Our target is a DUF6129 domain-containing protein from Betaproteobacteria: MISNDILGAVAAMVSEQGAGEAVVSTMRVRWPNLRFTYCSDDDMPPRLGPALTGPGFNLYLIANGDHCLALTKDPDVAIGVVVAEVVED

Our starting binder is an antibody Fv: VH: EVKLVESGGGLVQPGGSLRLSCATSGFNELFTNEAWVRQPPGKALEWLAFIQNIVGFTTTDYSASVKGRFTISRDNSQSILYLQMNTLRAEDSATYYCARSGDDEEGFPYWGQGTLVTVSA VL: QVLMTQTPLSLPVSLGDQASISCRSSQSLLDSDGDSMLEWYLQKPGQSPKLLIYKASNRASGVPDRFSGSGSGTDFTLKISRVEAEDLGVYYCFQLMKFPRTFGGGTKLEIK

The predicted pose of the binder on its target:
């Protein structure tokens, strides 16, 4: 479960510090009971869009689905956050 | 080009150990959904174990027949899937396949050619 | 674990016949999105399995439209409208709703 307050704070941190491993490491310290990862948005599958969009980044949520790990837009079932960097062409 | 190649099969005595490898190539390494499936000669397919990774989030599971004896693992930097098989029994004799889903597809459209494991006294 | 029962065990046909293979699960395979987590595979002699159908009714890439899957929940059917020689082999249903994942026992499609 990831509250909307936490999701908003994560988005603010990425907006201020930029998408990367450094900001994700800070998130792990701030919320040690949640999991955070970082990748390029180009590596995210197109089937499910992001849970939250920001300048230069998207946030995706991971949950334990019915039968395997899955992307979700529902923060109530989320176990972690993917910070995906969006690089302009 | 998408490819899976199993290796490490062979002849082993009961109680012995063996590690199977499955070299994978041509896939998005941030989204992996891979399994080991075996087939004794002339018998049905048997799902054994799976490992799933989504951007560093990992889950595994096992069939009851191998849980506690076999371990699935993956070296993501080398794109190699492993099956560590301990305490082998005669009934573990089979062709072992690795299988993988596509990046955002379900099911297993990609299979290796199989590697034969023979456990005999 | 979920038991998958296939019938028949062997299905002799003539080329051009319609073939129908049944798979029944001991538990519902329906997930919360309304998808039935049931797949069909064909294993031709001497080959690795090939995915035919996923989520009960969706054909995998490159699978001819003479193959169709149907059913929901616990009862599933694979139909081949006109059997060709390349369709011969053993068909397996496979559930991925519950752990451990399980295959059916197989149905051998063979010439009369």
């Amino acid at each position: 479960m990831i509250s909307n307050d936490i999701l908003g704070a994560v988005a603010a941190m990425v907006s201020e510090q930029g998408a990367g491993e450094a900001v994700v490491s800070t998130m792990r310290v701030r919320w040690p009971n949640l999991r955070f990862t970082y990748c390029s948005d180009d590596d995210m599958p197109p089937r499910l869009g992001p849970a939250l969009t920001g300048p230069g980044f998207n946030l995706y949520l991971i949950a334990n689905g019915d039968h395997c790990l899955a992307l979700t837009k529902d923060p109530d079932v989320a176990i972690g956050v993917v910070v995906a960097e969006v690089v302009e062409d | 080009e998408v490819k899976l190649v199993e290796s490490g099969g062979g002849l082993v005595q009961p109680g012995g150990s063996l590690r199977l490898s499955c070299a994978t190539s041509g896939f998005n390494e941030l989204f992996t959904n891979e399994a080991w499936v075996r087939q004794p000669p002339g018998k049905a397919l048997e799902w054994l174990a799976f490992i799933q990774n989504i951007v560093g989030f990992t889950t595994t599971d096992y069939s009851a027949s191998v849980k506690g004896r076999f371990t699935i693992s993956r070296d993501n930097s080398q794109s190699i899937l492993y099956l560590q098989m301990n305490t082998l029994r005669a009934e573990d004799s089979a062709t072992y396949y690795c299988a993988r889903s596509g990046d955002d597809e379900e099911g297993f459209p990609y299979w290796g050619q199989g590697t034969l494991v023979t456990v005999s006294a | 674990q979920v038991l998958m029962t296939q019938t028949p065990l062997s299905l002799p046909v003539s080329l051009g016949d319609q073939a129908s293979i049944s798979c029944r699960s001991s538990q519902s395979l329906l997930d919360s999105d309304g998808d039935s987590m049931l797949e069909w595979y064909l294993q031709k002699p001497g080959q690795s399995p090939k995915l035919l159908i996923y989520k009960a009714s969706n054909r995998a890439s490159g699978v001819p439209d003479r193959f169709s899957g149907s059913g929901s929940g616990t009862d599933f059917t694979l139909k081949i409208s006109r059997v060709e020689a390349e369709d011969l082999g053993v068909y397996y249903c496979f559930q991925l709703m519950k752990f451990p994942r399980t295959f059916g026992g197989g149905t051998k499609l063979e010439i009369k």

Binder residues carry H: or L: for the heavy or light chain, numbered sequentially along each, and unprefixed residues belong to the target. Every structure and binding outcome we discuss is computed, not measured.

Let's look at the site. CDR-H2 lies against a largely strand-built surface that includes R35, T37, C39, I62, L69 and V82. CDR-H1 meets D43, M44 and P45, while the light chain faces the loop carrying D66 and H67.

## Design 1: H:T58I and H:G107A

The variant with H:T58I and H:G107A is predicted to bind more strongly. In CDR-H2, the threonine only grazes R35 and L69, and the isoleucine only R35. Position H:107, in CDR-H3, has no lasting target contact either way. The contacts don't explain the gain, and we can't credit either substitution alone. Both enter the working design.

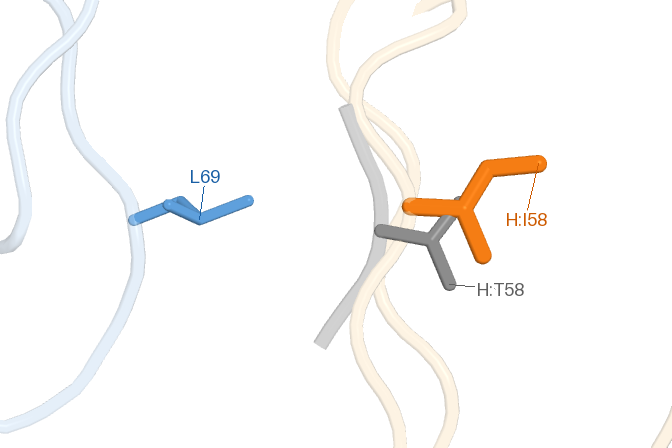
H:T58I near L69, with the old side chain gray, the new one orange and the target's residues blue. Only one of the repeated predictions is pictured each time, with dashes for its possible hydrogen bonds; the text follows the consensus of the predictions, so the two can differ.

## Design 2: L:M97T

According to the structural model, L:M97T decreases binding. Both side chains merely brush D66 and H67 from CDR-L3, and L:F99 even gains contact with H67. With no clear explanation for the loss, we keep methionine.

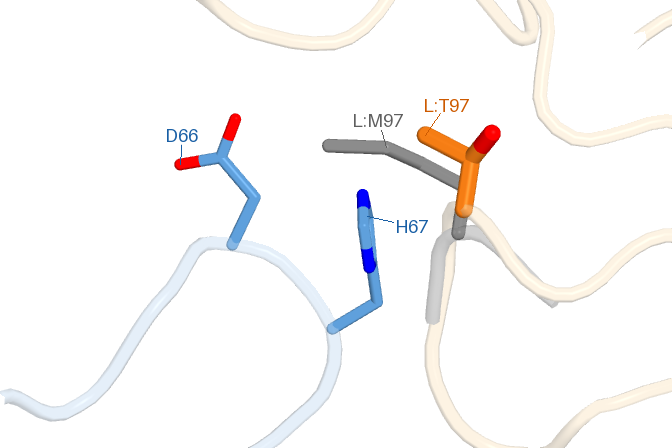
L:M97T beside D66 and H67.

## Design 3: H:N28L

Predicted affinity after H:N28L turns out lower. This CDR-H1 asparagine hydrogen-bonds to the backbone of D43. Leucine has no polar group to do that and drifts out of steady contact. A new contact between H:D104 and R47 apparently doesn't compensate, so asparagine stays.

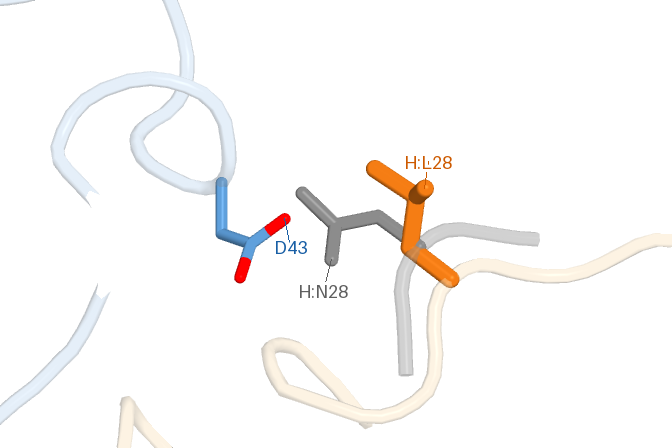
H:N28L beside D43.

## Design 4: L:L96I

Relative to the working design, L:L96I makes the modelled interaction neither stronger nor weaker. Both isomers sit in CDR-L3 at the fringe of H67, where moving a branch likely matters little. We keep leucine.

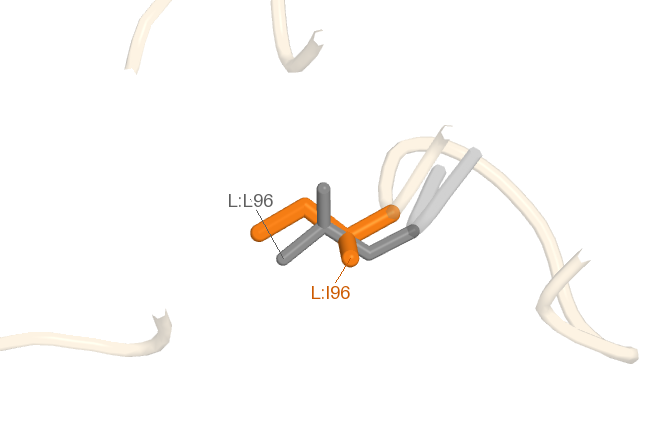
L:L96I, with no target residue close enough to draw.

## Design 5: H:D103Q

With H:D103Q, expected affinity is essentially unaltered. The CDR-H3 aspartate hydrogen-bonds to R47 through its backbone, whereas glutamine only skims P45 and P46. Neighboring H:D104 now rests against R47, perhaps offsetting the lost bond. The working design stands.

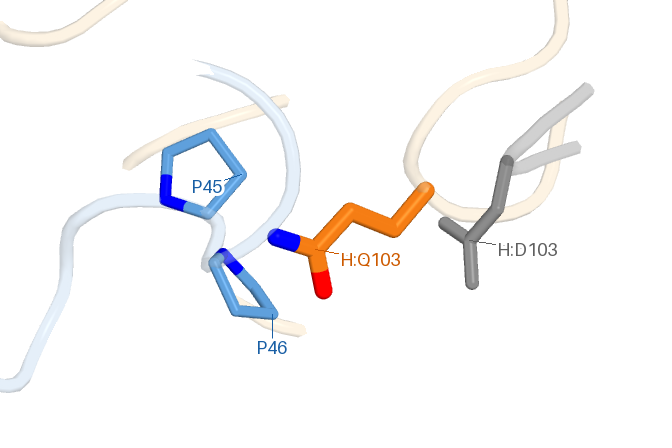
H:D103Q near P45 and P46, with the old binder laid onto the new pose.

## Design 6: H:Q52D

The bottom line on H:Q52D is much poorer predicted binding. Glutamine reaches from CDR-H2 to touch C68 and L69 and hydrogen-bond to the L69 backbone. Aspartate keeps both L69 interactions but loses C68. Shorter reach and the cost of placing a charge against a hydrophobic surface may be responsible. Glutamine stays.

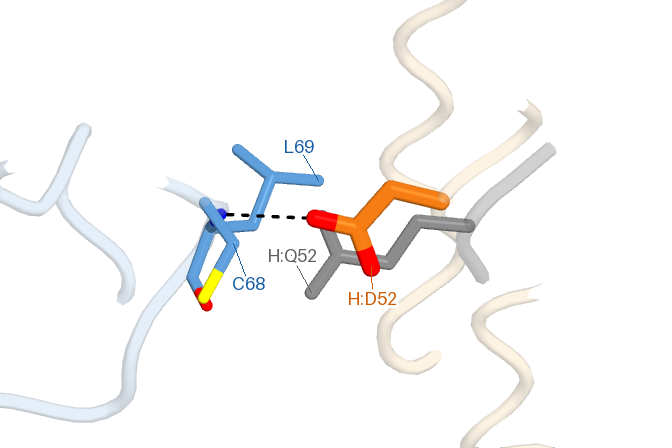
H:Q52D beside C68 and L69.

## Design 7: H:V55A

The H:V55A variant is expected to bind about as strongly. This CDR-H2 valine nestles against C39 and V82, and its backbone hydrogen-bonds to T37. Alanine gives up C39 but retains the rest, while H:F57 picks up V82. Valine's extra carbons seem dispensable, but without a gain we leave it in place.

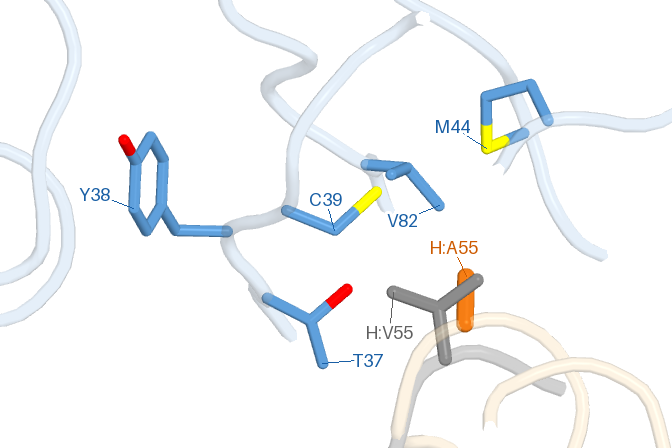
H:V55A among T37, C39, M44 and V82.

## Design 8: L:D31Y

According to the model, L:D31Y sharply decreases binding. This CDR-L1 aspartate lies against D66, despite their like charges, and hydrogen-bonds to H67. Tyrosine removes the repulsion but merely leans on H67. Meanwhile, L:S32 loses its hydrogen bonds to D66, and H:Q52 loses C68. The bulky ring plausibly disrupts a polar network worth more than the repulsion costs. We keep aspartate.

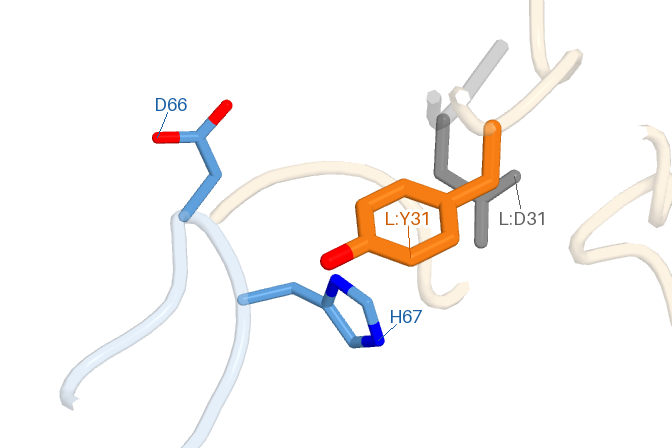
L:D31Y beside D66 and H67.

## Design 9: H:V55F

Computed affinity following H:V55F is far lower. The ring keeps C39 and V82 and reaches M44, but the backbone hydrogen bond to T37 disappears, and H:F31 loses M44 and P45. It looks as though the ring crowds out its CDR-H1 neighbor. We discard it.

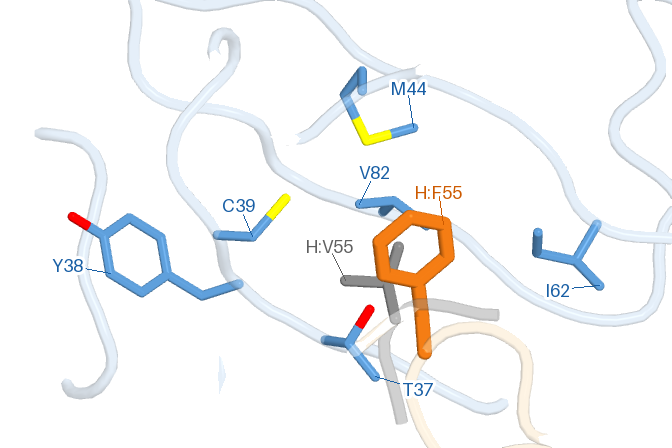
H:V55F among T37, C39, M44, I62 and V82.

## Design 10: H:F57R and L:S32G

Together, H:F57R and L:S32G make the predicted interaction much weaker. Beforehand, the CDR-H2 phenylalanine covers R35, T37, I62 and G80, and the CDR-L1 serine hydrogen-bonds to D66. Afterward, the model cannot place the binder reliably, so we have no new contacts to read. Arginine might repel R35, and glycine lacks serine's hydroxyl, but we can't separate their effects. Neither is kept.

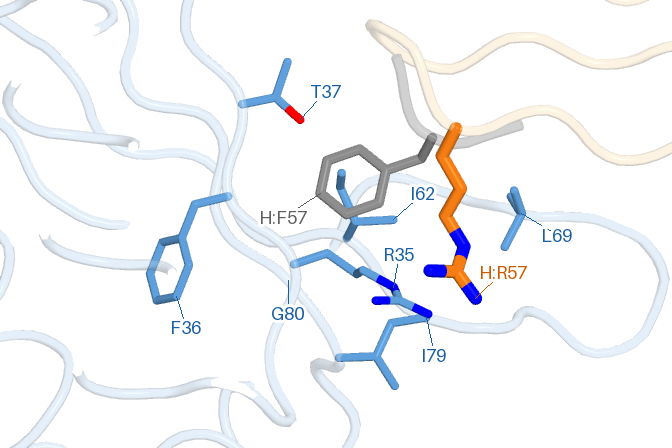
H:F57R with R35, T37, I62 and G80 nearby.

## Design 11: H:F57V

For H:F57V, predicted affinity is improved. Valine retains R35 and I62 while releasing T37 and G80, and H:V55 now settles against T37. A compact hydrophobic side chain may let the loop seat better on the strands. This joins the working design.

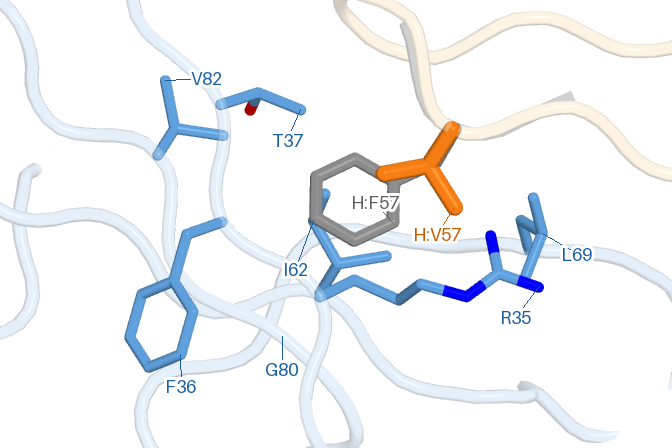
H:F57V among R35, T37, I62 and G80.

## Design 12: L:R101L

L:R101L comes down to far poorer modelled binding. The CDR-L3 arginine lies against H67 and hydrogen-bonds to its backbone. Leucine, shorter and nonpolar, holds no stable contact, and L:D31 loses its own bond to H67. H:F50 gains C68 and H:E105 forms a salt bridge with R47, yet these apparently can't replace the grip on H67. Arginine stays.

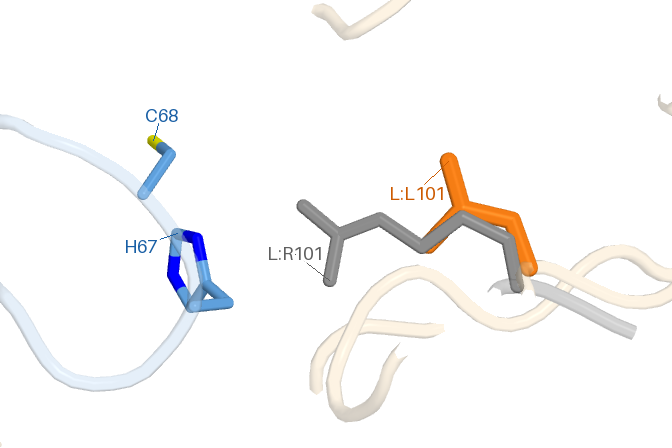
L:R101L beside H67 and C68.

## Design 13: H:V55T

The H:V55T variant is predicted to bind more tightly. Valine touches T37, C39 and V82, with a backbone hydrogen bond to T37. Threonine keeps only the V82 packing and bonds to T37 through its side chain instead. A hydroxyl on a valine-sized residue seems to suit this partly polar spot. We carry it forward.

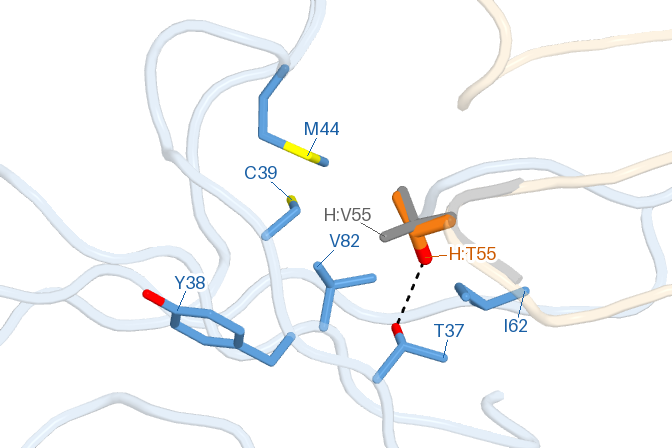
H:V55T among T37, C39 and V82.

## Design 14: H:T55Y

In the model, H:T55Y greatly decreases binding. Tyrosine trades the side-chain bond to T37 for a backbone one, keeps V82, and adds M44, P45 and L71. H:I54 gains L71 too. But H:F31 loses M44 and P45, just as with phenylalanine here, which suggests that displacing it is the shared problem. Threonine stays.

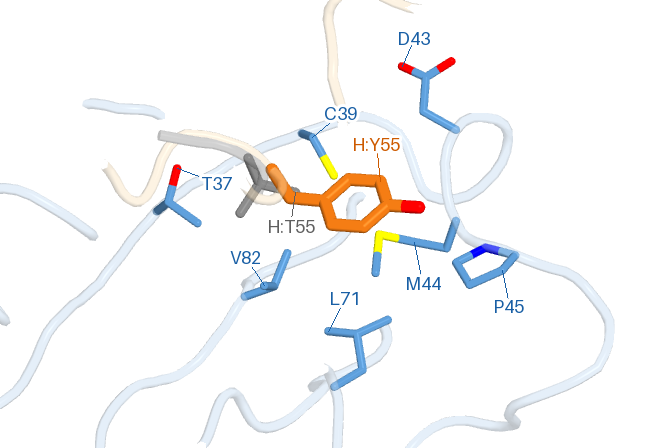
H:T55Y among T37, M44, P45, L71 and V82.

## Design 15: H:V57F

Predicted affinity after H:V57F comes out lower. Beyond valine's R35 and I62, the restored ring touches F36, T37, G80, V81 and V82, and H:T55 gains a backbone bond to T37. These added contacts don't explain a loss, though the result agrees with our earlier comparison of the two residues. We keep valine.

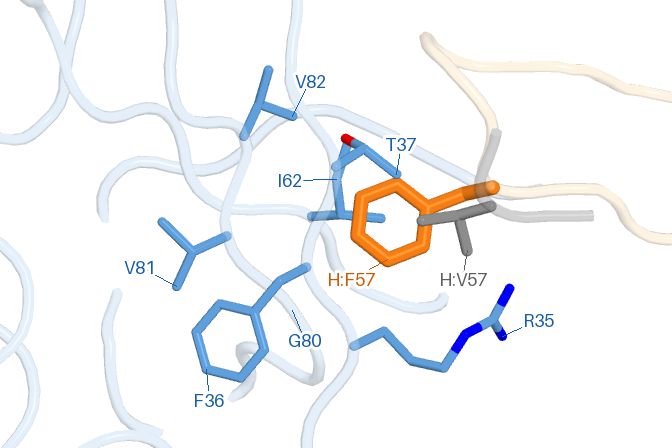
H:V57F among R35, T37, I62, G80 and V82.

## What the target wants

Design 13 is the best overall, combining H:V55T, H:F57V, H:T58I and H:G107A. It has a confidently modelled interface and is predicted to bind far better than the start.

Here is its sequence: VH: EVKLVESGGGLVQPGGSLRLSCATSGFNELFTNEAWVRQPPGKALEWLAFIQNITGVITTDYSASVKGRFTISRDNSQSILYLQMNTLRAEDSATYYCARSGDDEEAFPYWGQGTLVTVSA VL: QVLMTQTPLSLPVSLGDQASISCRSSQSLLDSDGDSMLEWYLQKPGQSPKLLIYKASNRASGVPDRFSGSGSGTDFTLKISRVEAEDLGVYYCFQLMKFPRTFGGGTKLEIK

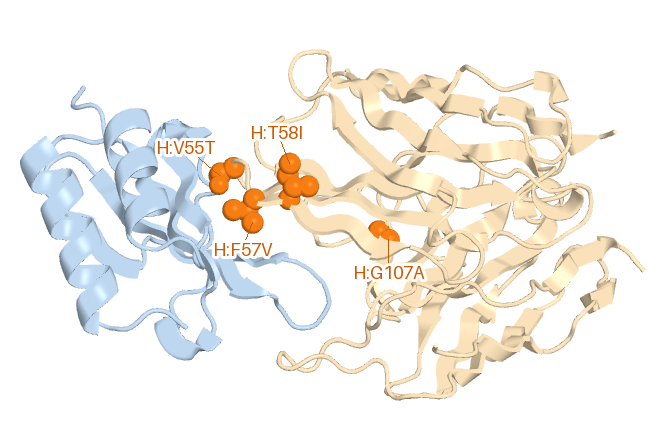
The final complex, with the target pale blue, the binder pale orange and side chains that differ from the start as orange spheres.

The predictions favor a compact CDR-H2 against the strands: threonine at H:55 bonding to T37, valine at H:57 on R35 and I62, and neutral glutamine at H:52 reaching the L69 backbone. H:I54 and H:F31, neither substituted here, supply hydrophobic packing around L69 and on M44 and P45, respectively.

At the D66–H67 loop, they favor keeping the polar set of L:D31, L:S32 and L:R101, though the serine is never tested alone. They also prefer H:N28 to leucine and L:M97 to threonine.

They argue against aromatic rings at H:55, H:57 and L:31, aspartate at H:52, and leucine in place of a hydrogen-bond donor. On this surface, a side chain that fits and leaves its neighbors' contacts intact tends to fare better in the model than one that simply touches more.